How does a small protein grip a surface that mixes oily side chains with charged and polar ones? Burying leucines and aromatic rings is generally favorable, but burying an arginine or glutamate without a partner has a cost. That is the problem posed by this site on ribosomal RNA large subunit methyltransferase H from Bacteroidota, where helices and loops present both kinds.

Target sequence: MNIRLVCVGKTSAAYLQAGIALYAERLRRYSKFSLVELETPGAWSRLPPGELLRREGELLLKHSPRGEFVYRFDERGQSITSPGLARLIENHGLRGESSLAFLIGGAYGFSEEVKAECPHSLSLSQLTFNHQMVRLIAIEQIYRAFTIIRGEPYHHG

Starting binder, 69 residues: NRRERRELLQILMEMRDELLSIAENDDSSFTFDDFGDFDFNPDSLDFLRDTVRNMIDLFEEDLDEEDDQ

In silico complex, binder last:
Amino acid sequence: MNIRLVCVGKTSAAYLQAGIALYAERLRRYSKFSLVELETPGAWSRLPPGELLRREGELLLKHSPRGEFVYRFDERGQSITSPGLARLIENHGLRGESSLAFLIGGAYGFSEEVKAECPHSLSLSQLTFNHQMVRLIAIEQIYRAFTIIRGEPYHHG
Amino acid sequence: NRRERRELLQILMEMRDELLSIAENDDSSFTFDDFGDFDFNPDSLDFLRDTVRNMIDLFEEDLDEEDDQ
């Protein structure tokens, strides 16, 4: 099963890039995993929030292939535990679905068009993370889900 | 690459130390420059502590394996 983590804009901090890369490398042991960092023009940093959201939404939808199941990571989404995320991913695989995507929005979240076209949303925690730090949290949780699916130890709690 | 992974590990260790210093019933907030603002509640604090600990463990394991090669 192909899994994509789709983000708006490059990851700016080198330490975040390194952390995300390590988890992506480990995830490829379990699935065909891709981190997709959609390039945004530098001029977008000067746009009003509403216009920025609209343009980010168009970019996200343009890169959403047909037949792919899509979940948005959204703090207001359906609360999910690590075992819950594991079951979600496993169930998609058992249904024979070939492709699954997780979206991370920009600093202002998701446009109404994205919410309408991609209505399934998940919340990993009640915390409000920086939108780039969310990338590291999300990829760690996806990795953790695969360790649960495979019954492999990752941590002891 | 390797330098950057060590940098992340050091940042995570500093974050772990700050999280350990927070009293369980403390309802103040804190800011960690690269992570944003956090309002404390027991579930959110536990999630963050567990996540940071697991990242530290993974990166320590990864750096040790590389040093052995």

All structures and binding effects here are computed, not measured. Mutations are always in the binder, and each variant is compared with the template, the best design so far.

## Variant 1

Problem: E7, in the binder's first helix, has no steady target contact, and strand residue D37 grazes target T128. True or false: the E7Q, D37S variant is predicted to outperform the template.

Solution: True. Q7 packs against target Y15, while S37 still only grazes T128. The new contact or the removal of negative charge may help, but neither mutation is tested alone. Both are carried forward.

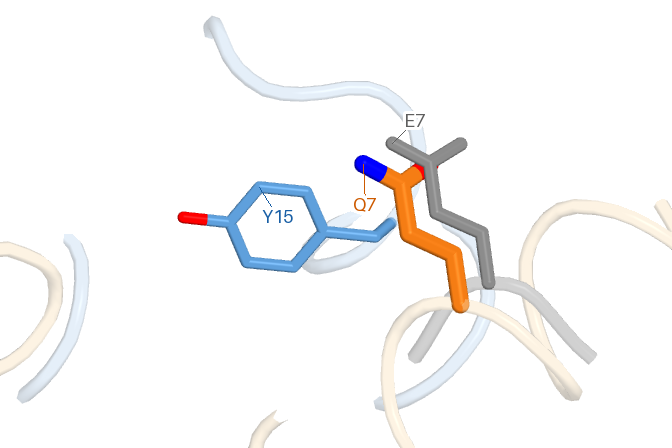
E7Q beside target Y15, with the old side chain gray, the new one orange and target residues blue. Dashes in these pictures mark polar contacts in a single prediction; the discussion ignores those that don't recur across predictions.

## Variant 2

Problem: In the binder's second helix, S44 touches target L127, and F47 lies against target L124, S125, I137 and Q141. Evaluate the effect of S44D with F47L on predicted affinity.

Solution: It decreases, and the template stays. The variant has no reliable placement on the target. Putting a charge beside a leucine and removing an aromatic ring are both plausible costs.

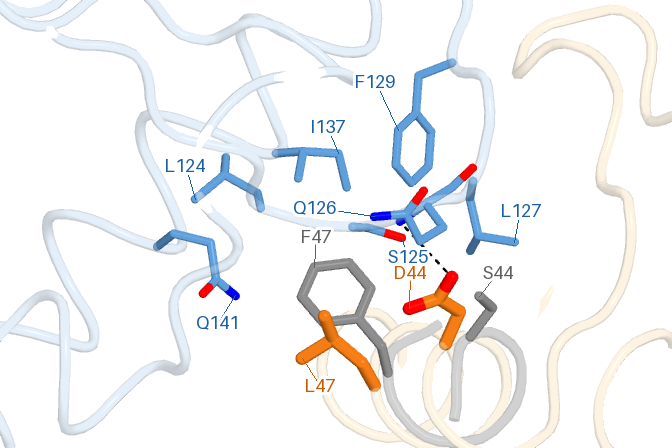
F47L and S44D with target residues including L124, L127, I137 and Q141.

## Variant 3

Problem: E61, late in the second helix, just reaches target R26. Is predicted binding weaker or stronger with E61D?

Solution: Neither, so E61 stays. The shorter aspartate makes no lasting contact, which suggests that this marginal charge pairing contributes little.

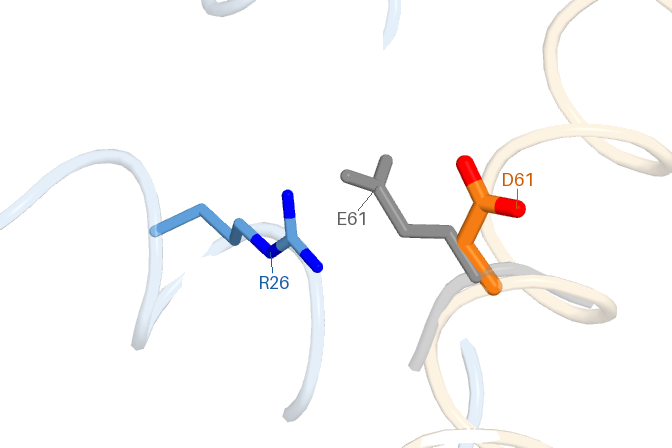
E61D near target R26.

## Variant 4

Problem: N54, in the second helix, rests on target Y154. True or false: the N54G variant is expected to bind better than the template.

Solution: True, and G54 joins the template. Glycine only brushes target Y23, E140, R144 and Y154, but its neighbors gain contacts. The backbone of binder D50 hydrogen-bonds to target R144, and binder T51 packs against target E140 and hydrogen-bonds to Q141. Glycine usually destabilizes a helix, yet here removing the side chain probably lets the helix settle closer.

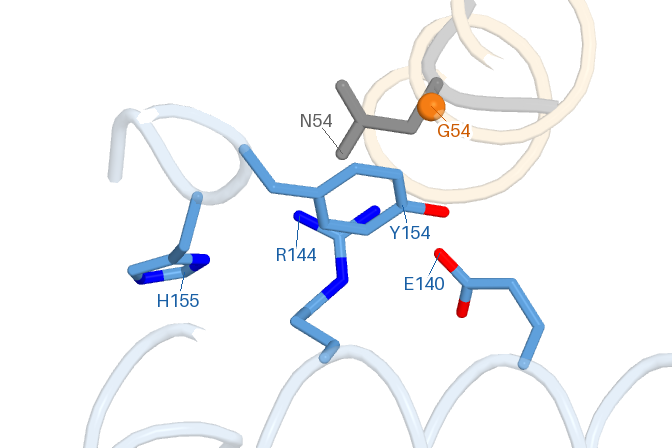
N54G among target E140, R144, Y154 and H155.

## Variant 5

Problem: Binder F47 contacts target L124, S125, F129, I137 and Q141. Farther along the helix, L58 meets target L22, Y23 and R26. What do F47L and L58Y do to computed affinity?

Solution: It falls sharply, and neither is kept. No dependable bound arrangement emerges. Both variants containing F47L lose ground, which casts suspicion on the missing ring, although tyrosine may also crowd position 58.

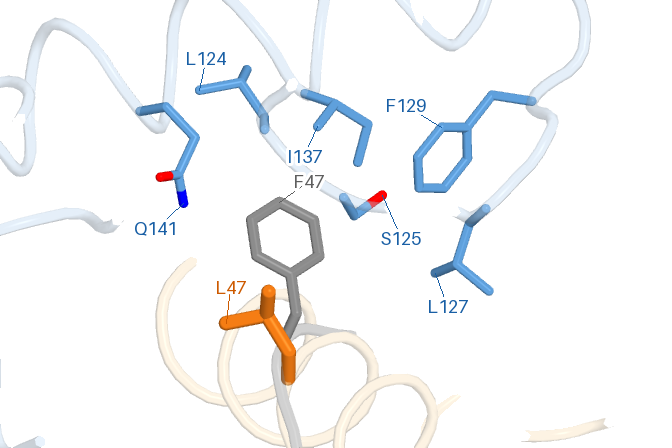
F47L, laid onto the earlier design's pose, with target residues including L127, F129 and I137.

## Variant 6

Problem: F47 and L58 hold the same contacts as before. Weaker or stronger, by prediction: the binder with F47W and L58V?

Solution: Stronger, and both enter the template. W47 keeps the phenylalanine's partners and adds target L127, while V58 keeps the leucine's and adds target Y154. Binder D50 gains a salt bridge to target R144, packs against target H156 and hydrogen-bonds to its backbone. Binder T51 loses its E140 and Q141 interactions. A broader ring and a more compact neighbor may seat the helix better, but their contributions cannot be separated.

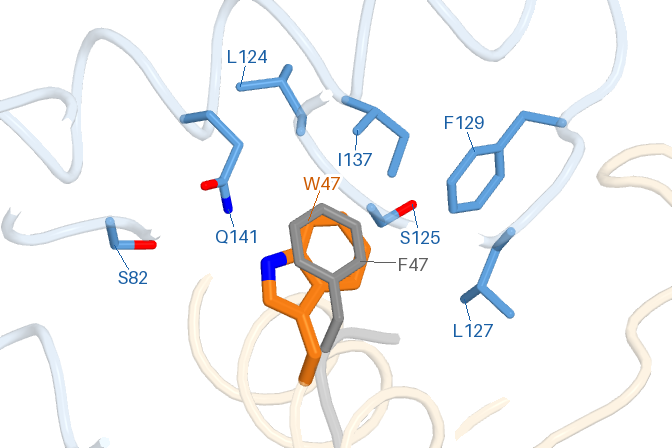
F47W with target residues including L124, L127, F129, I137 and Q141.

## Variant 7

Problem: E4, in the first helix, touches target A14 and Y15, and loop residue F40 touches target L127. True or false: E4K with F40L is predicted to beat the template.

Solution: False, the two roughly tie, and the template stands. K4 touches only A14, and L40 has no steady partner. Binder V58 gains target Y143, while W47 loses target L124 and I137. The charge at 4 and the ring at 40 seem peripheral, unless their effects cancel.

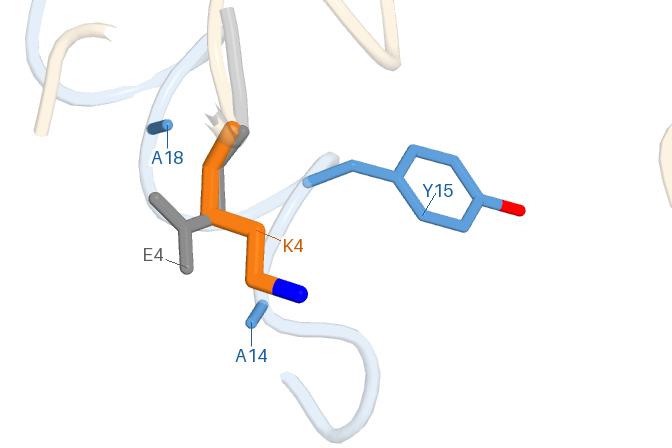
E4K near target A14, Y15 and A18.

## Variant 8

Problem: Binder W47 spans target L124, S125, L127, F129, I137 and Q141. Evaluate the effect of W47D on modelled affinity.

Solution: It drops steeply, so W47 stays. D47 holds no steady contact, and binder D50 loses its salt bridge to target R144 and its hold on H156. Binder T51 regains target E140 and Q141, evidently too little to compensate. This single mutation shows that position 47 matters, probably because a small charged group cannot cover a largely hydrophobic patch.

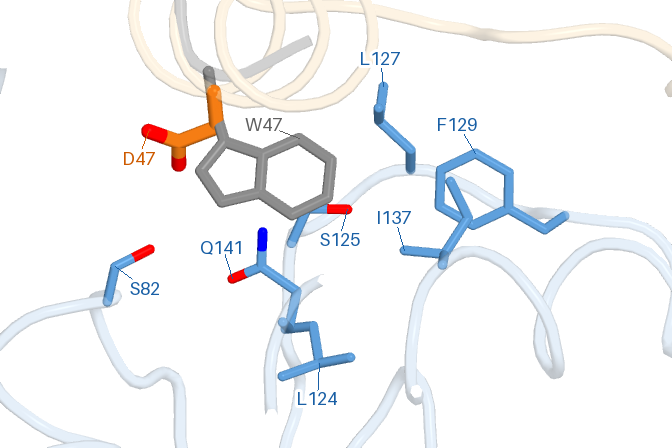
W47D with target residues including L124, L127, F129, I137 and Q141.

## Variant 9

Problem: In the second helix, L48 sits on target L127 and F129, and V58 on target L22, Y23, R26 and Y154. Is the binder expected to be weaker or stronger with L48M and V58A?

Solution: Weaker, and both are dropped. M48 keeps the same partners. A58 packs only against Y23, with a backbone hydrogen bond to R26. Binder D50 lets go of target H156, and G54 loses a backbone hydrogen bond to target Y154. Alanine may be too small here, though methionine could share the blame.

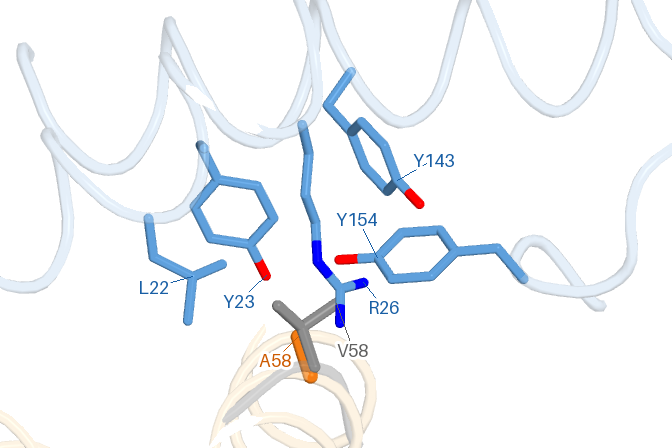
V58A among target L22, Y23, R26, Y143 and Y154.

## Variant 10

Problem: Loop residue E24 has no steady target contact. T51, in the second helix, lightly touches target I137, E140, Q141 and R144. True or false: the E24R, T51V variant should outperform the template in predicted binding.

Solution: True, and both are carried forward. R24 also lacks a partner, and V51 makes the same light contacts. Binder M55 gains target I137, while W47 loses L124 and I137 and G54 loses its bond to Y154. These contacts do not explain the gain. Replacing a hydroxyl with a methyl near I137 may help, as might the changed overall charge.

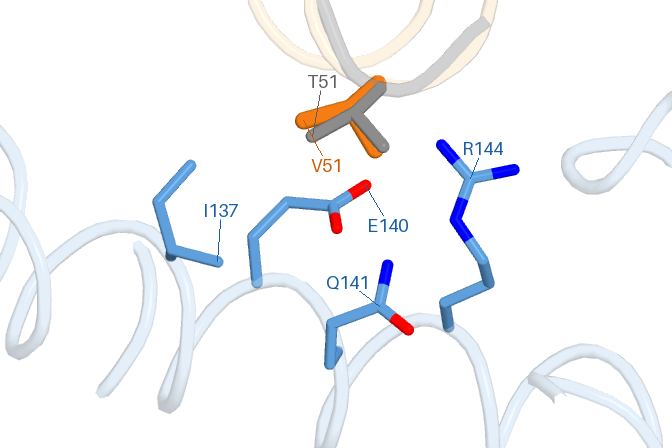
T51V beside target I137, E140, Q141 and R144.

## Variant 11

Problem: M15, in the first helix, has no steady target contact. M55, in the second, lies against target Y23, L136, I137 and E140. How does predicted affinity respond to M15F with M55I?

Solution: It decreases, and the template is unchanged. F15 finds no partner, and I55 loses I137. Binder D50 releases target H156 and E4 loses target Y15, although D34 gains a hydrogen bond to Y15 and V51 packs against target E140. Branched isoleucine may fit less well than flexible methionine, or F15 may disturb the binder's own fold.

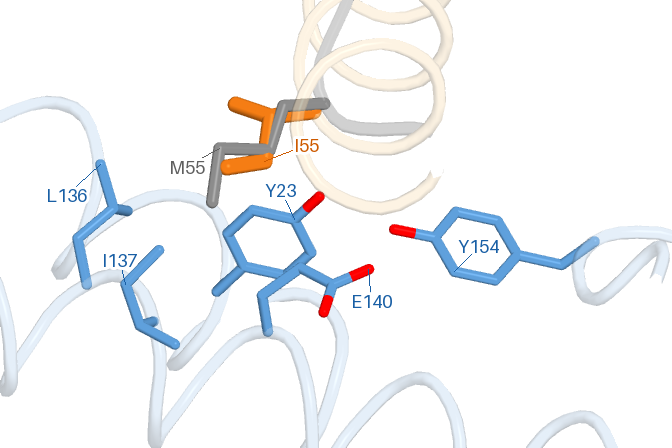
M55I among target Y23, L136, I137, E140 and Y154.

## Variant 12

Problem: In the first helix, E4 touches target A14 and Y15, while D17 has no steady partner. Weaker or stronger, as modelled: the binder with E4D and D17A?

Solution: Neither, and neither mutation is kept. D4 reaches only A14, and A17 stays out of contact. Both positions appear tolerant of these changes.

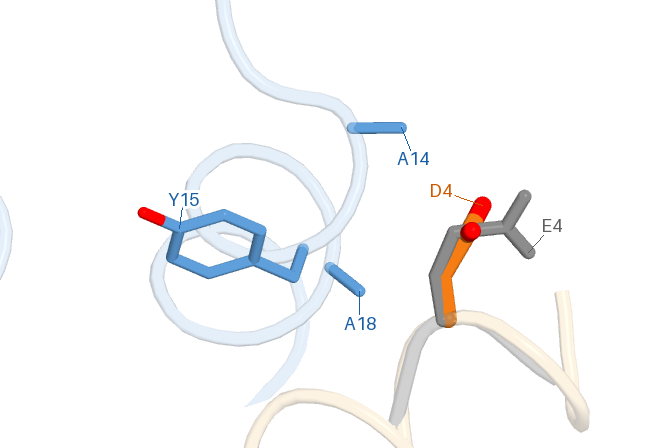
E4D near target A14, Y15 and A18.

## Variant 13

Problem: Strand residue F35 pairs its backbone with target N130 and packs against M133. F59, in the second helix, covers target G19, L22 and Y23. True or false: F35Y with F59Q is predicted to improve on the template.

Solution: False, it underperforms by a wide margin and is discarded. The complex has no trustworthy pose. Both mutations bring polar groups to nonpolar contacts, and glutamine also gives up a flat ring that can lie over a glycine. Either could be responsible.

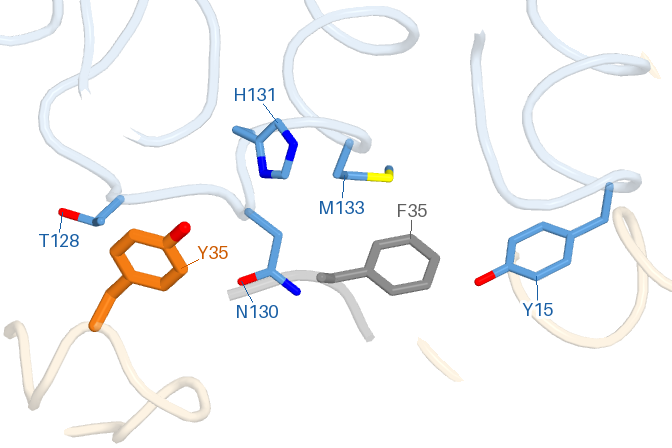
F35Y, laid onto the earlier design's pose, with target Y15, T128, N130, H131 and M133.

## Variant 14

Problem: Binder E4 still touches target A14 and Y15. Evaluate the effect of E4D alone on predicted affinity.

Solution: There is no discernible effect, and E4 stays. D4 again keeps only A14. Together with the lysine result, this suggests that the contact between position 4 and Y15 is dispensable.

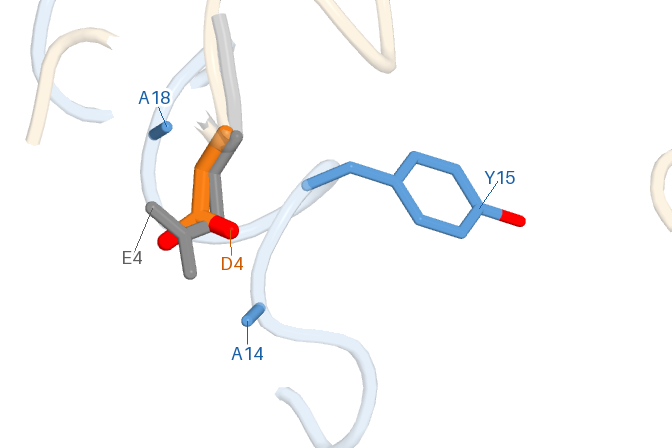
E4D alone, beside target A14, Y15 and A18.

## Variant 15

Problem: Two loop aspartates flank the binder's strand. D34 makes a backbone hydrogen bond to target N130, and D39 grazes target L127. Is computed binding weaker or stronger with D34Q and D39R?

Solution: Stronger, and both join the template. Q34 keeps the backbone bond, and R39 has no steady contact. Binder F35 gains target F129, while M55 loses target I137. Less negative charge in this acidic stretch may help the strand settle, but neither mutation can be credited alone.

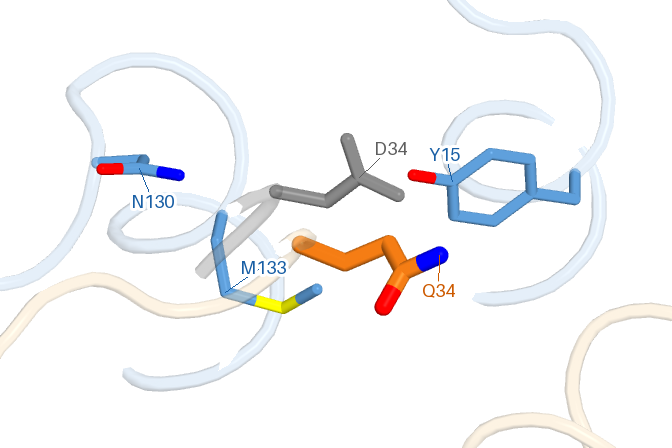
D34Q near target Y15, N130 and M133.

## Variant 16

Problem: Loop residue D33 makes a backbone hydrogen bond to target N130, and D62, late in the second helix, touches target L22. True or false: the D33G, D62S variant is expected to outperform the template.

Solution: False, it falls far behind, and both aspartates stay. S62 still touches L22, but G33 loses the N130 bond. Binder Q34 gains packing and a hydrogen bond with target Y15, and W47 regains target I137. Glycine can make the same backbone bond in principle, so a loosened loop is a plausible cause, though D62S may contribute.

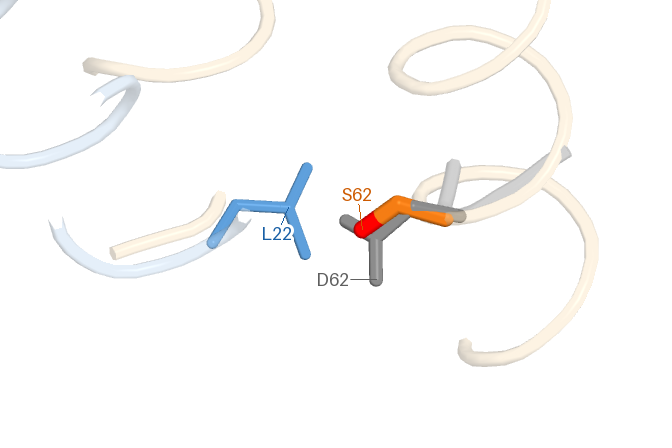
D62S beside target L22.

## Variant 17

Problem: Binder M55 now packs against target Y23, L136 and E140. What does M55I alone do to predicted affinity?

Solution: It decreases greatly, so M55 stays. I55 has the same partners, and binder W47 regains target L124 and I137. However, binder D33 loses its bond to target N130, and D50 loses target H156. Isoleucine branches close to the backbone and may shift the helix enough to disrupt distant contacts. An unchanged set of neighbors does not guarantee an equal fit.

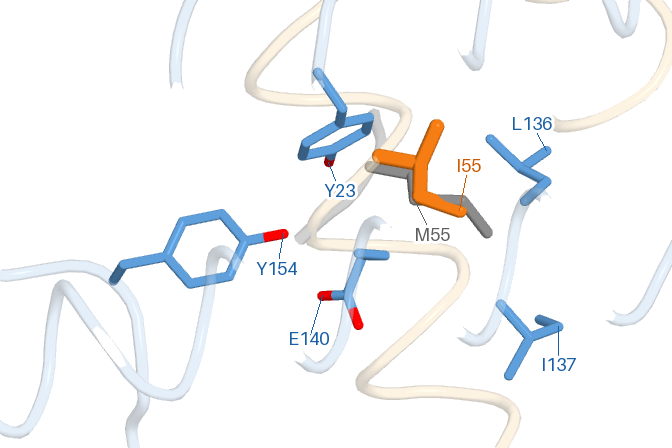
M55I alone, among target Y23, L136, I137, E140 and Y154.

## Variant 18

Problem: Binder E4 touches target A14 and Y15, and M55 touches target Y23, L136 and E140. Weaker or stronger, by prediction: the binder with E4D and M55I?

Solution: Much weaker, and neither is kept. D4 retains only A14, I55 keeps its partners, and binder W47 again gains target L124 and I137. Binder D33, F40 and D50 lose interactions with target N130, L127 and H156, respectively. Since E4D alone is neutral and M55I alone is costly, isoleucine is the likely cause.

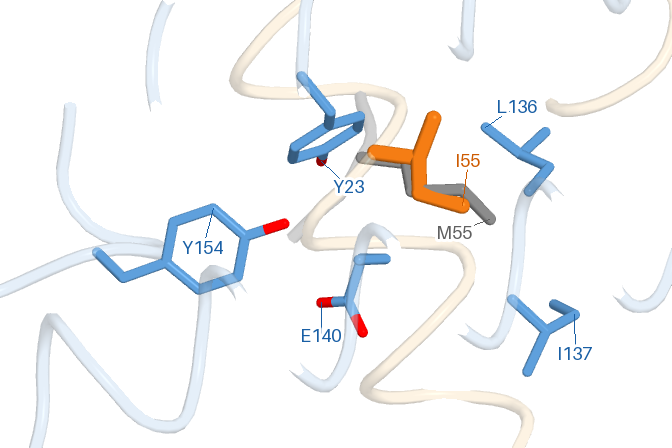
M55I in the variant with E4D, among target Y23, L136, I137, E140 and Y154.

## What the target wants

The best design is variant 15, which carries E7Q, E24R, D34Q, D37S, D39R, F47W, T51V, N54G and L58V. Its interface is confidently modelled, and its predicted binding is far better than the starting binder's.

Final sequence: NRRERRQLLQILMEMRDELLSIARNDDSSFTFDQFGSFRFNPDSLDWLRDVVRGMIDVFEEDLDEEDDQ

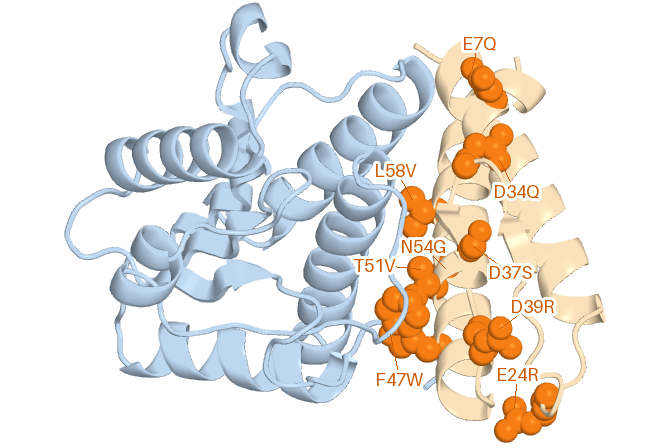
The final complex, with the target pale blue, the binder pale orange and side chains that differ from the start as orange spheres.

The predictions favor a close-fitting second helix. It needs a large aromatic residue at 47 over the target's L127 and F129 patch, glycine at 54, and flexible methionine at 55 against target Y23, L136 and E140. With support only from paired mutations, they also favor valine at 51 and 58, and phenylalanine at 59 over target G19, L22 and Y23.

Polar contacts frame this core in the model. Binder D50 engages target R144 and H156, and the backbone of binder residues 33 to 35 bonds to target N130, with F35 packing alongside. The first helix covers target Y15, while positions 4 and 61 tolerate the changes tried.

The clearest things to avoid are aspartate at 47 and isoleucine at 55. The predictions also disfavor the pairs that put leucine at 47, shrink 58 to alanine, place glycine at 33, or make 35 and 59 more polar.